The target is adenylyl-sulfate kinase: MSNGFTLWFTGLSGAGKTTIAELVGPELERRGLKVEYLDGDVVRTHLSKGLGFSKEDRDTNIERIGWVASRLSRHGAAVLVSAISPYEETRRKARAMVAEHGTFVEVFVATSVDECARRDVKGLYEKAFSGEIKEFTGVSDPYEEPAEPELRIDTEEHEPAESAEIVLGKLDALGLIPSQVTA

The starting design is a 71-residue minibinder: GEAERRAELVRQAERHIRELEKYPEDPMANELMFVLLYAARRVRDLSYPLEEGIEFARDLSEEVNAFLAAQ

Predicted complex (target, then binder):
Amino acid sequence: MSNGFTLWFTGLSGAGKTTIAELVGPELERRGLKVEYLDGDVVRTHLSKGLGFSKEDRDTNIERIGWVASRLSRHGAAVLVSAISPYEETRRKARAMVAEHGTFVEVFVATSVDECARRDVKGLYEKAFSGEIKEFTGVSDPYEEPAEPELRIDTEEHEPAESAEIVLGKLDALGLIPSQVTA
Amino acid sequence: GEAERRAELVRQAERHIRELEKYPEDPMANELMFVLLYAARRVRDLSYPLEEGIEFARDLSEEVNAFLAAQ
């Protein structure tokens, strides 16, 4: 039975989760892996239609992503999840589902709220600080940092390509990806 | 042969998807359809071992049948 893995990027909105995943995924494909992307926004459109941003709804969304990721990973996928996933207990549930028949690799993209707000991709942080947007992680709602992630990436110290290399190096050290093919 | 067995597994997944499409607002139905589409893609790929495709189809059929029985 072939087992895959789930590479789960957690962190604040605008932290760089999707940017790093989009650099890692093509390299995994080049090495012959079957990559599936589960982006939190895409998942909300197709799997979690109607959910808001309460803790209950966020937990429900993450549990759904974890369930799908676990089934894909069991059958050989390299699943790349990009989701804020702010609550430790719910990330732990997703980990448990994947770990039954695959490997869960948690990557904490540790960009601070101040840096995310400075970048302010899409203008959402300004609206969140003014109160125009409520239930915003890192502003009006909590983000619980992972206690024991497999990898913590400080994006203030690394360019996106360097961050992707760090992730690939971790996957290699864990024995989850083939060695790089020499030309 | 193996190609016909793979085609049968794909048709089974497609039948399950059509049954689940009757519940378009149900989160579990949507999750199952997503995984069934993935399974069909993997089974069509000849580099994917047939025995794994048989196991995957069995696992998914059990979950689909449990979902439908609860409706």

The site centres on a target helix carrying Arg64, Trp67, Val68, Arg71, Leu72, Arg74 and His75, with the target's Lys34, Glu36, Leu38, Leu47 and Ala77 alongside. The binder's second helix lies across this surface, with Met28 and Leu32 against target Trp67, and Phe34 and Val35 against target Val68. The following loop and the third helix add mostly charged side chains. All structures and binding effects described here are computed, and however plausible, none has been measured.

Each candidate carries mutations in the binder and is compared with the template, the best design so far, which is initially the starting design.

With p.Glu52Phe, predicted binding suffers badly. Glu52, in the binder's third helix, rests against target Met1. Phenylalanine replaces a flexible, charged side chain with a bulky ring, which may fit poorly here, but the candidate cannot be placed reliably on the target, so the cause is uncertain. The template is unchanged.

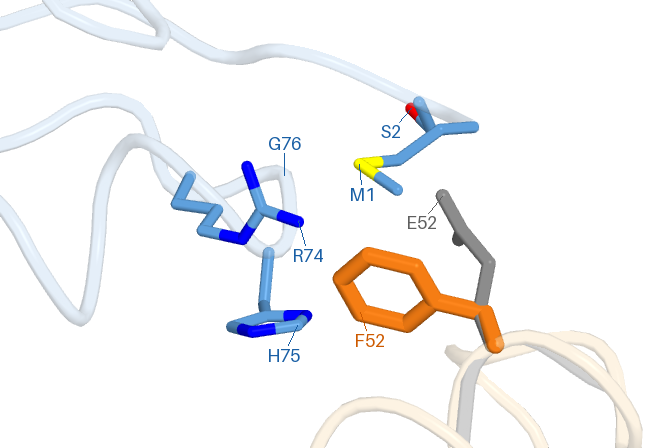
The p.Glu52Phe variant laid onto the template's pose, with the old side chain gray, the new one orange, and target residues including Met1, Arg74 and His75 blue. Each close-up shows one of several predicted models, with close polar atoms joined by dashes; the text goes by what most predictions agree on, which may be fewer bonds.

Between the template and a candidate combining p.Asp45Tyr with p.Glu52Met, the better predicted binder is the template. In it, the binder's loop residue Asp45 forms a salt bridge with target Lys34, while Glu52 touches target Met1. Removing both acids may cost attraction to a site rich in basic residues. The candidate has no dependable modelled complex, and neither mutation can be blamed alone. Both are dropped.

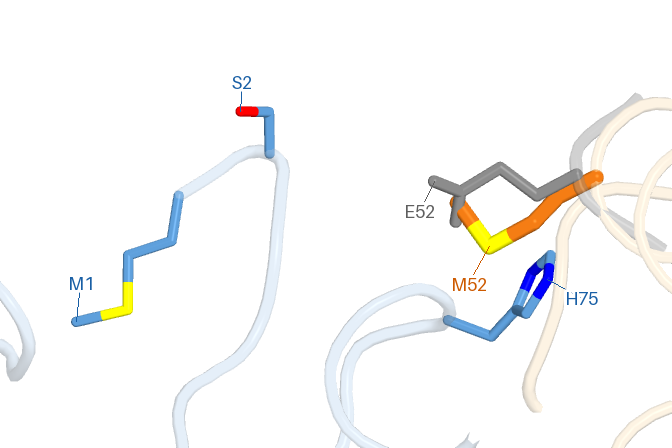
The p.Glu52Met mutation beside target Met1, Ser2 and His75.

The mutation p.Tyr48Val renders the binder less sticky toward the target in the prediction. Tyr48 sits in the binder's loop and only grazes target His75, and the valine candidate's position on the target is uncertain. So faint a contact does not explain the loss. Tyr48 stays.

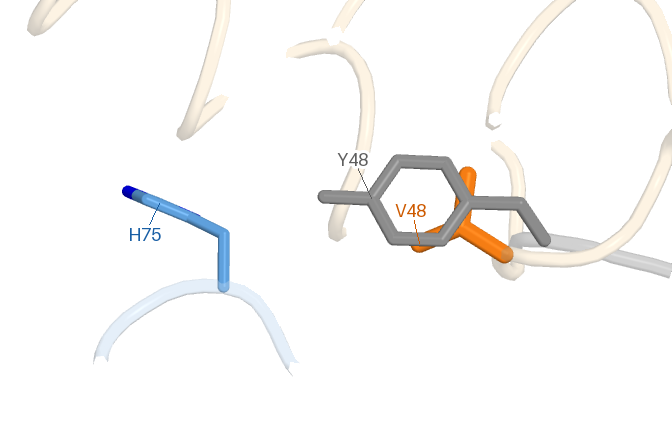
The p.Tyr48Val mutation with target His75.

When p.Glu63Asp is introduced into the template, predicted binding holds steady. In the binder's third helix, Glu63 lies against target Trp67 and pairs with target Arg71. Aspartate, one carbon shorter, keeps the salt bridge but no longer reaches the tryptophan, suggesting that this bit of packing adds little. With nothing gained, the template keeps Glu63.

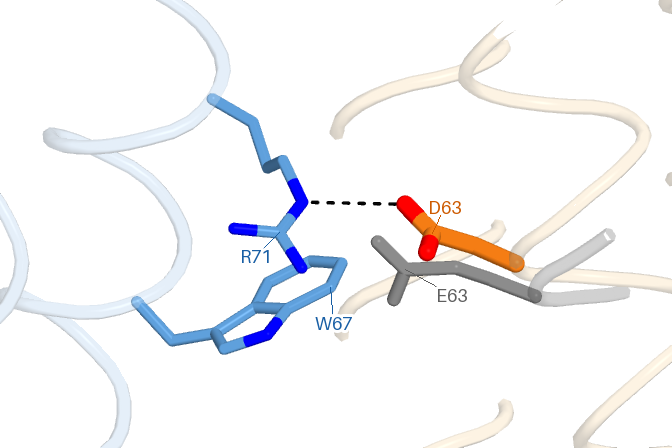
The p.Glu63Asp mutation with target Trp67 and Arg71.

Compared with the template, p.Phe56Tyr produces looser predicted binding. Phe56, also in the binder's third helix, leans on target His75. Tyrosine adds only a hydroxyl, which may lack room or a hydrogen-bonding partner, though there is no trustworthy pose to check this against. The mutation is set aside.

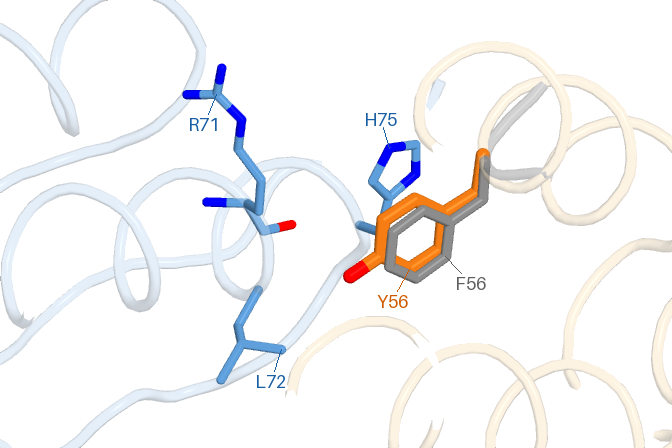
The p.Phe56Tyr variant laid onto the template's pose, near target Arg71, Leu72 and His75.

As for p.Pro27Ser, predicted binding improves greatly. Pro27, near the start of the binder's second helix, presses against target Arg64. Serine only brushes that arginine, but the backbone of the neighbouring binder residue Asp26 now forms a hydrogen bond to it. Proline's ring restricts the backbone, so its removal plausibly lets the end of the helix settle into this bond. The candidate becomes the template.

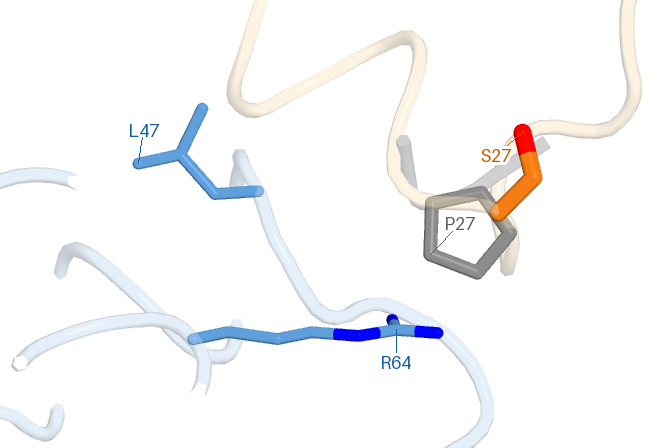
The p.Pro27Ser mutation with target Leu47 and Arg64.

Of the new template and its p.Tyr38Ile variant, the variant is expected to bind better. At this position in the binder's second helix, both side chains contact target Glu36 and Leu72, so the differences lie elsewhere. Binder Arg42 gains a salt bridge with target Glu36 and a hydrogen bond to the backbone of target Val35, and binder Ser47 meets target Lys34. Meanwhile, binder Glu25 loses a salt bridge with target Lys49, and binder Glu63 leaves target Trp67. The smaller isoleucine may give its neighbours room to engage. Ile38 is carried forward.

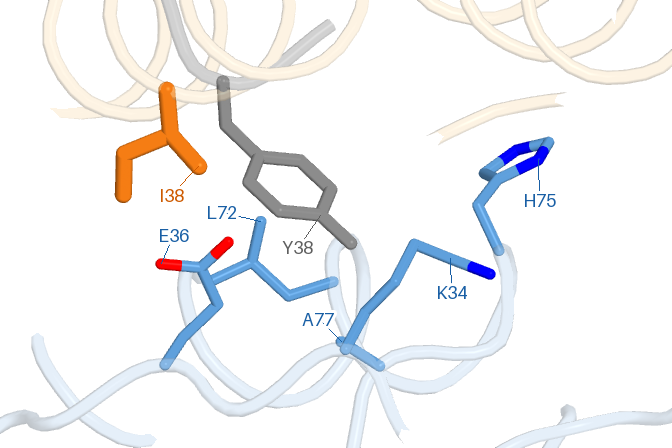
The p.Tyr38Ile mutation among target Lys34, Glu36, Leu72, His75 and Ala77.

Together, p.Asn30Gln and p.Ile38Lys make the modelled binder far less sticky. Asn30, in the binder's second helix, hydrogen-bonds to the backbone of target Leu47, whereas the longer glutamine bonds to target Arg64. Binder Lys38 keeps the isoleucine's contacts and adds a salt bridge with target Glu36. Nearby, binder Arg42 switches its hydrogen bond from the backbone of target Val35 to that of target His75, and the loop's contacts with target Lys34 rearrange. Either mutation could be responsible, and neither is kept.

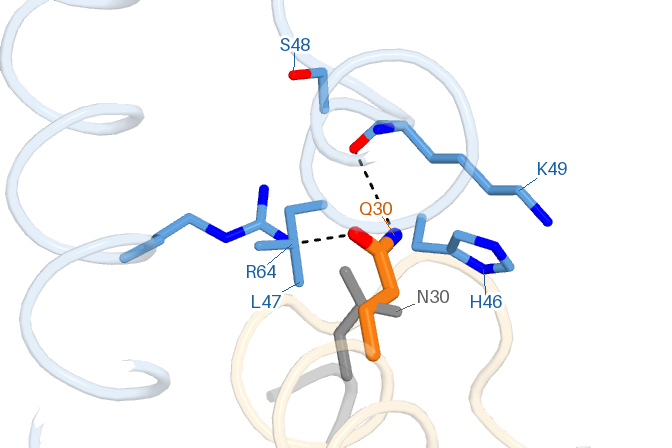
The p.Asn30Gln mutation near target His46, Leu47, Lys49 and Arg64.

When p.Phe34Ile enters the template, computed binding stays about level. From the binder's second helix, Phe34 spans target Leu38, His46, Leu47 and Val68. Isoleucine reaches only Leu47 of these, while binder Glu25 regains its salt bridge with target Lys49. That may compensate, but the contacts do not fully explain why the lost packing costs so little. Phe34 remains.

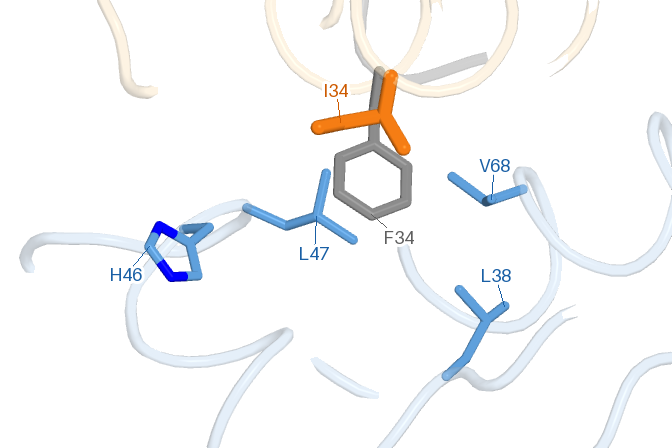
The p.Phe34Ile mutation with target Leu38, His46, Leu47 and Val68.

Relative to the template, p.Glu31Gln with p.Arg42Tyr produces tighter predicted binding. Both lie in the binder's second helix. Gln31 gives up the glutamate's salt bridge with target Arg64 but still nestles against target Arg64, Trp67 and Val68. Tyr42 loses the arginine's salt bridge and its bond to the target backbone, yet covers target Glu36 and Ala77 as well as Lys34, and hydrogen-bonds to that glutamate. Among other shifts, binder Asp45 pairs with target Lys34 and binder Glu52 hydrogen-bonds to target His75. Broader packing may outweigh the lost charge pairs, although the two mutations cannot be credited separately. Both join the template.

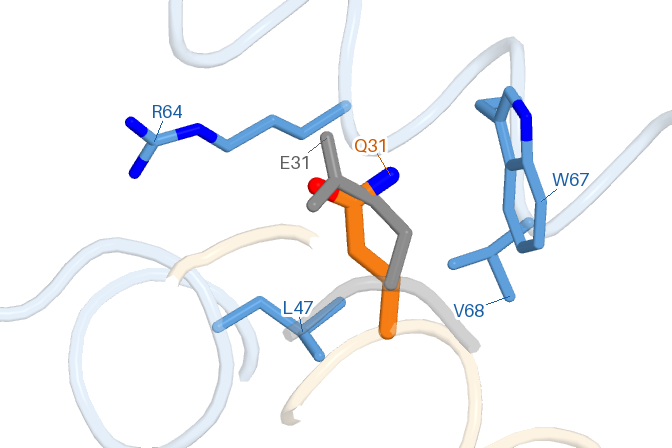
The p.Glu31Gln mutation with target Leu47, Arg64, Trp67 and Val68.

In the case of p.Tyr42Met, predicted binding suffers. Methionine still lies along target Lys34 and Glu36, but it misses target Ala77 and has no hydroxyl to offer the glutamate. Binder Glu52 also loses its hydrogen bond to target His75. This single change suggests that the tyrosine's combination of ring and hydroxyl is useful, and Tyr42 is retained.

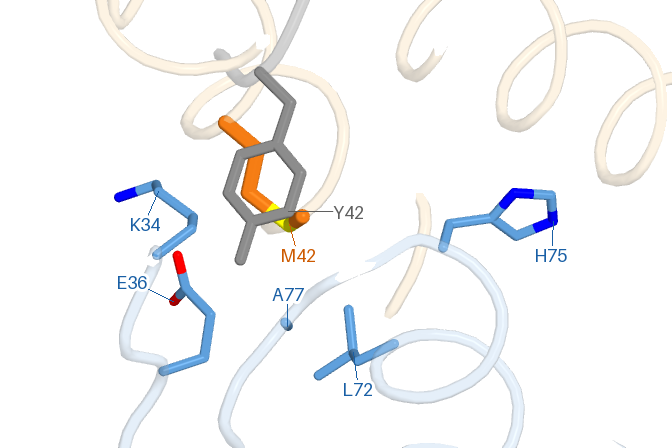
The p.Tyr42Met mutation near target Lys34, Glu36 and Ala77.

Of the template and the p.Phe56Met variant, neither is predicted to be the better binder. Methionine rests on target His75 as phenylalanine does. Taken with the earlier tyrosine candidate, this suggests that the position suits a nonpolar side chain, which need not be aromatic. The template keeps Phe56.

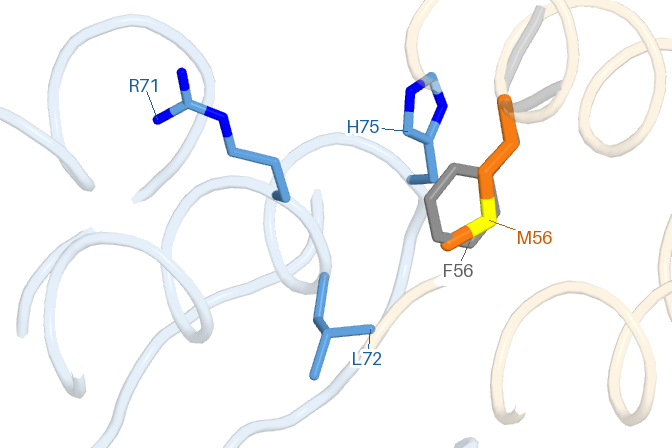
The p.Phe56Met mutation with target Arg71, Leu72 and His75.

The mutation p.Tyr48Phe is expected to leave the binder less sticky. In the current template, the binder's Tyr48 lies against target Lys34 and hydrogen-bonds to the backbone of target His75. Phenylalanine preserves the packing but cannot make the bond. No other contact changes, so the missing hydroxyl is the likely cause, and Tyr48 stays.

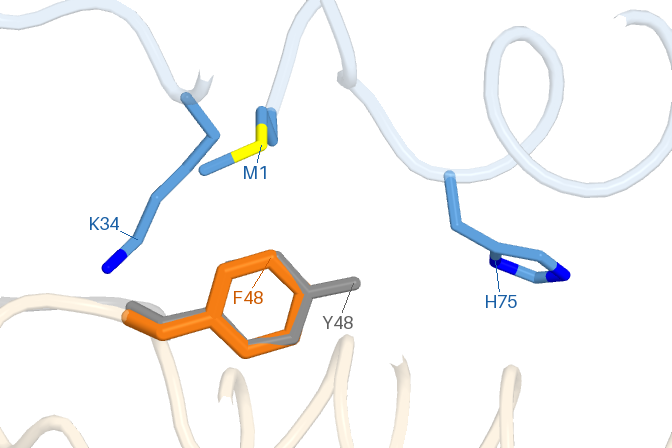
The p.Tyr48Phe mutation with target Met1, Lys34 and His75.

On introducing p.Asp45Gln, modelled binding holds steady. The binder's Asp45 both touches target Lys34 and forms a salt bridge with it. Glutamine offers a hydrogen bond instead, and binder Ser47 also bonds to the lysine. Neutral polar partners can apparently stand in for the charge here. The template is unchanged.

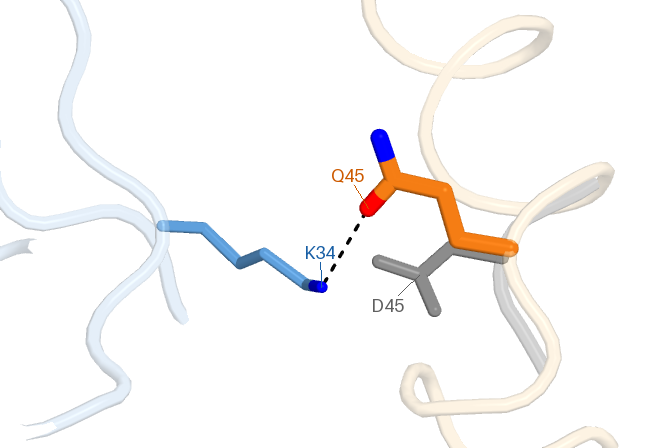
The p.Asp45Gln mutation with target Lys34.

On its own, p.Ile38Lys produces predicted binding about equivalent to the template's. Lysine's long hydrocarbon stem can account for the retained packing against target Glu36 and Leu72, and its new salt bridge with that glutamate may only repay the cost of drawing a charge out of water. This casts suspicion on p.Asn30Gln in the earlier pair, but that template differed: it had Arg42, whose charge could have repelled Lys38. Ile38 is kept.

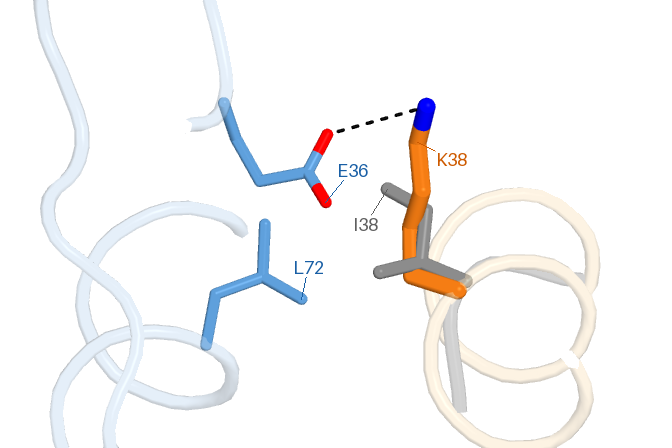
The p.Ile38Lys mutation with target Glu36 and Leu72.

With p.Tyr48Asp, computed binding suffers severely. Aspartate stays against target Lys34 and forms a salt bridge with it, but the hydrogen bond to the backbone of target His75 disappears. Binder Asp45 loses its own bridge to the lysine, so the new acid seems merely to displace an existing partner. Binder Tyr42 and Ser27 also lose their packing against target Ala77 and Arg64, respectively. The mutation is dropped.

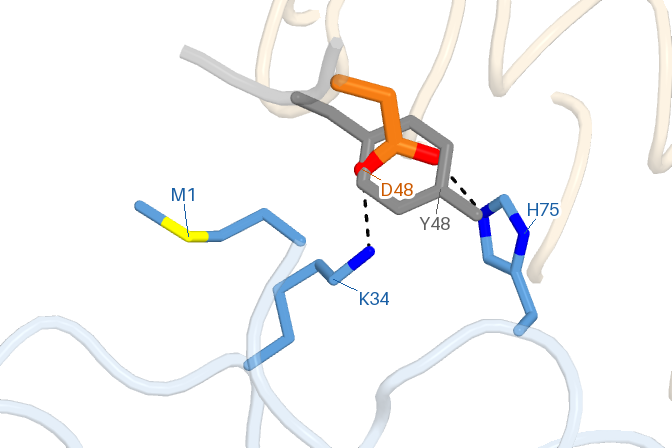
The p.Tyr48Asp mutation with target Met1, Lys34 and His75.

Between the template and a candidate carrying p.Tyr42Ala and p.Asp59Gln, the better predicted binder is the template, by a wide margin. Alanine removes the ring that covers target Lys34, Glu36 and Ala77. In the binder's third helix, glutamine removes the charge of Asp59, which pairs with target Arg74 and hydrogen-bonds to target His75. No reliable complex emerges, so the loss cannot be divided between the mutations. The template stands.

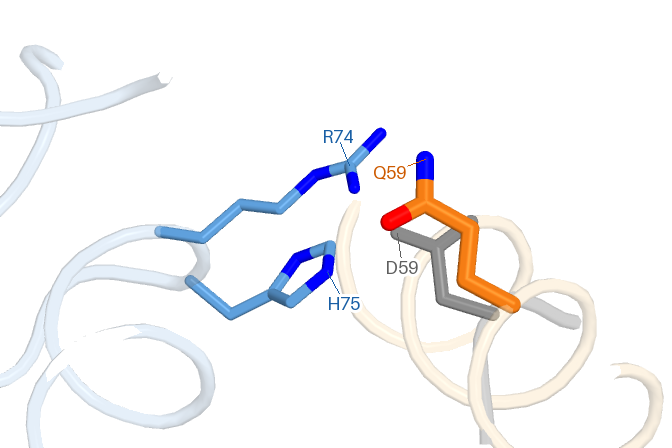
The p.Asp59Gln mutation, with the variant laid onto the template's pose, beside target Arg74 and His75.

Combining p.Ser27Ala with p.Tyr42Met renders the binder much less sticky in the prediction. Binder Ser27 sits against target Arg64 in this template, whereas alanine hardly reaches it. Binder Met42 only skims target Glu36, Leu72, His75 and Ala77, without the tyrosine's hydrogen bond. The decline exceeds that of p.Tyr42Met alone, suggesting that serine contributes something beyond not being proline, at least alongside methionine. Neither mutation is adopted.

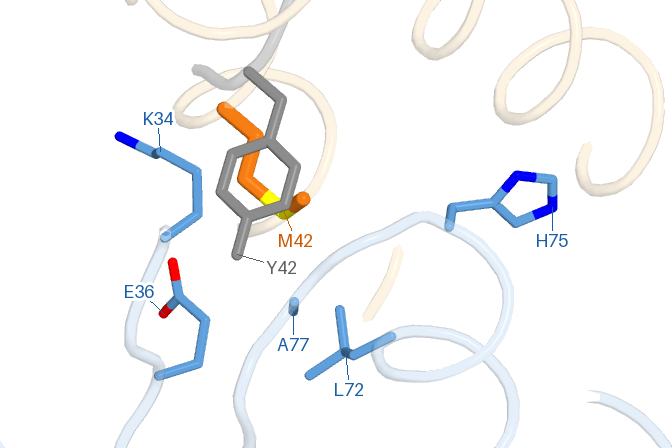
The p.Tyr42Met mutation of this pair, among target Lys34, Glu36, Leu72, His75 and Ala77.

The best design overall carries p.Pro27Ser, p.Glu31Gln, p.Tyr38Ile and p.Arg42Tyr, and is predicted to bind far better than the start. Its sequence is: GEAERRAELVRQAERHIRELEKYPEDSMANQLMFVLLIAARYVRDLSYPLEEGIEFARDLSEEVNAFLAAQ

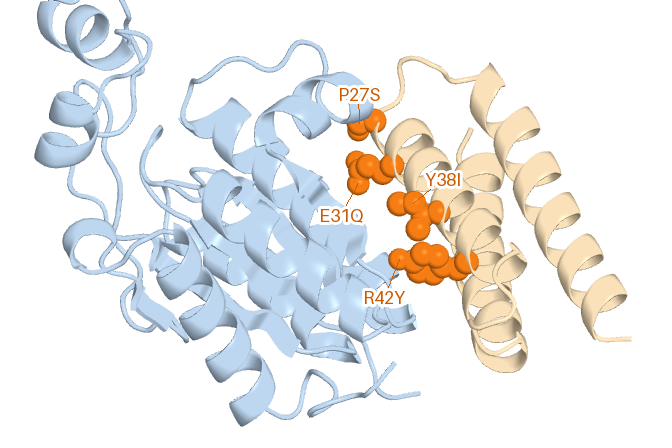
The whole final complex, with the target pale blue, the binder pale orange, and the side chains that differ from the start as orange spheres.

For this target, the predictions favor a binder helix that lays a nonpolar face, here Met28, Leu32, Phe34 and Val35, over the patch around target Trp67 and Val68. Of these binder positions only 34 is varied, and it tolerates isoleucine. Near target Arg64, they favor serine over proline at binder position 27 and accept neutral glutamine at 31, with asparagine the safer choice at 30. Toward target Lys34, Glu36 and His75, they favor isoleucine over tyrosine at binder position 38, where lysine also serves in the final background, and tyrosines at 42 and 48, each supplying both packing and a hydrogen bond.

Around that core, the favored binder offers a polar partner for target Lys34 at position 45, phenylalanine or methionine at 56 and glutamate at 52 for target His75, and acids at 59 and 63 for target Arg74 and Arg71. The predictions argue against replacing either tyrosine, placing phenylalanine at 52, or adding a hydroxyl to the ring at 56. They also caution against adding salt bridges for their own sake, since fit and well-placed hydrogen bonds appear to matter more on this surface.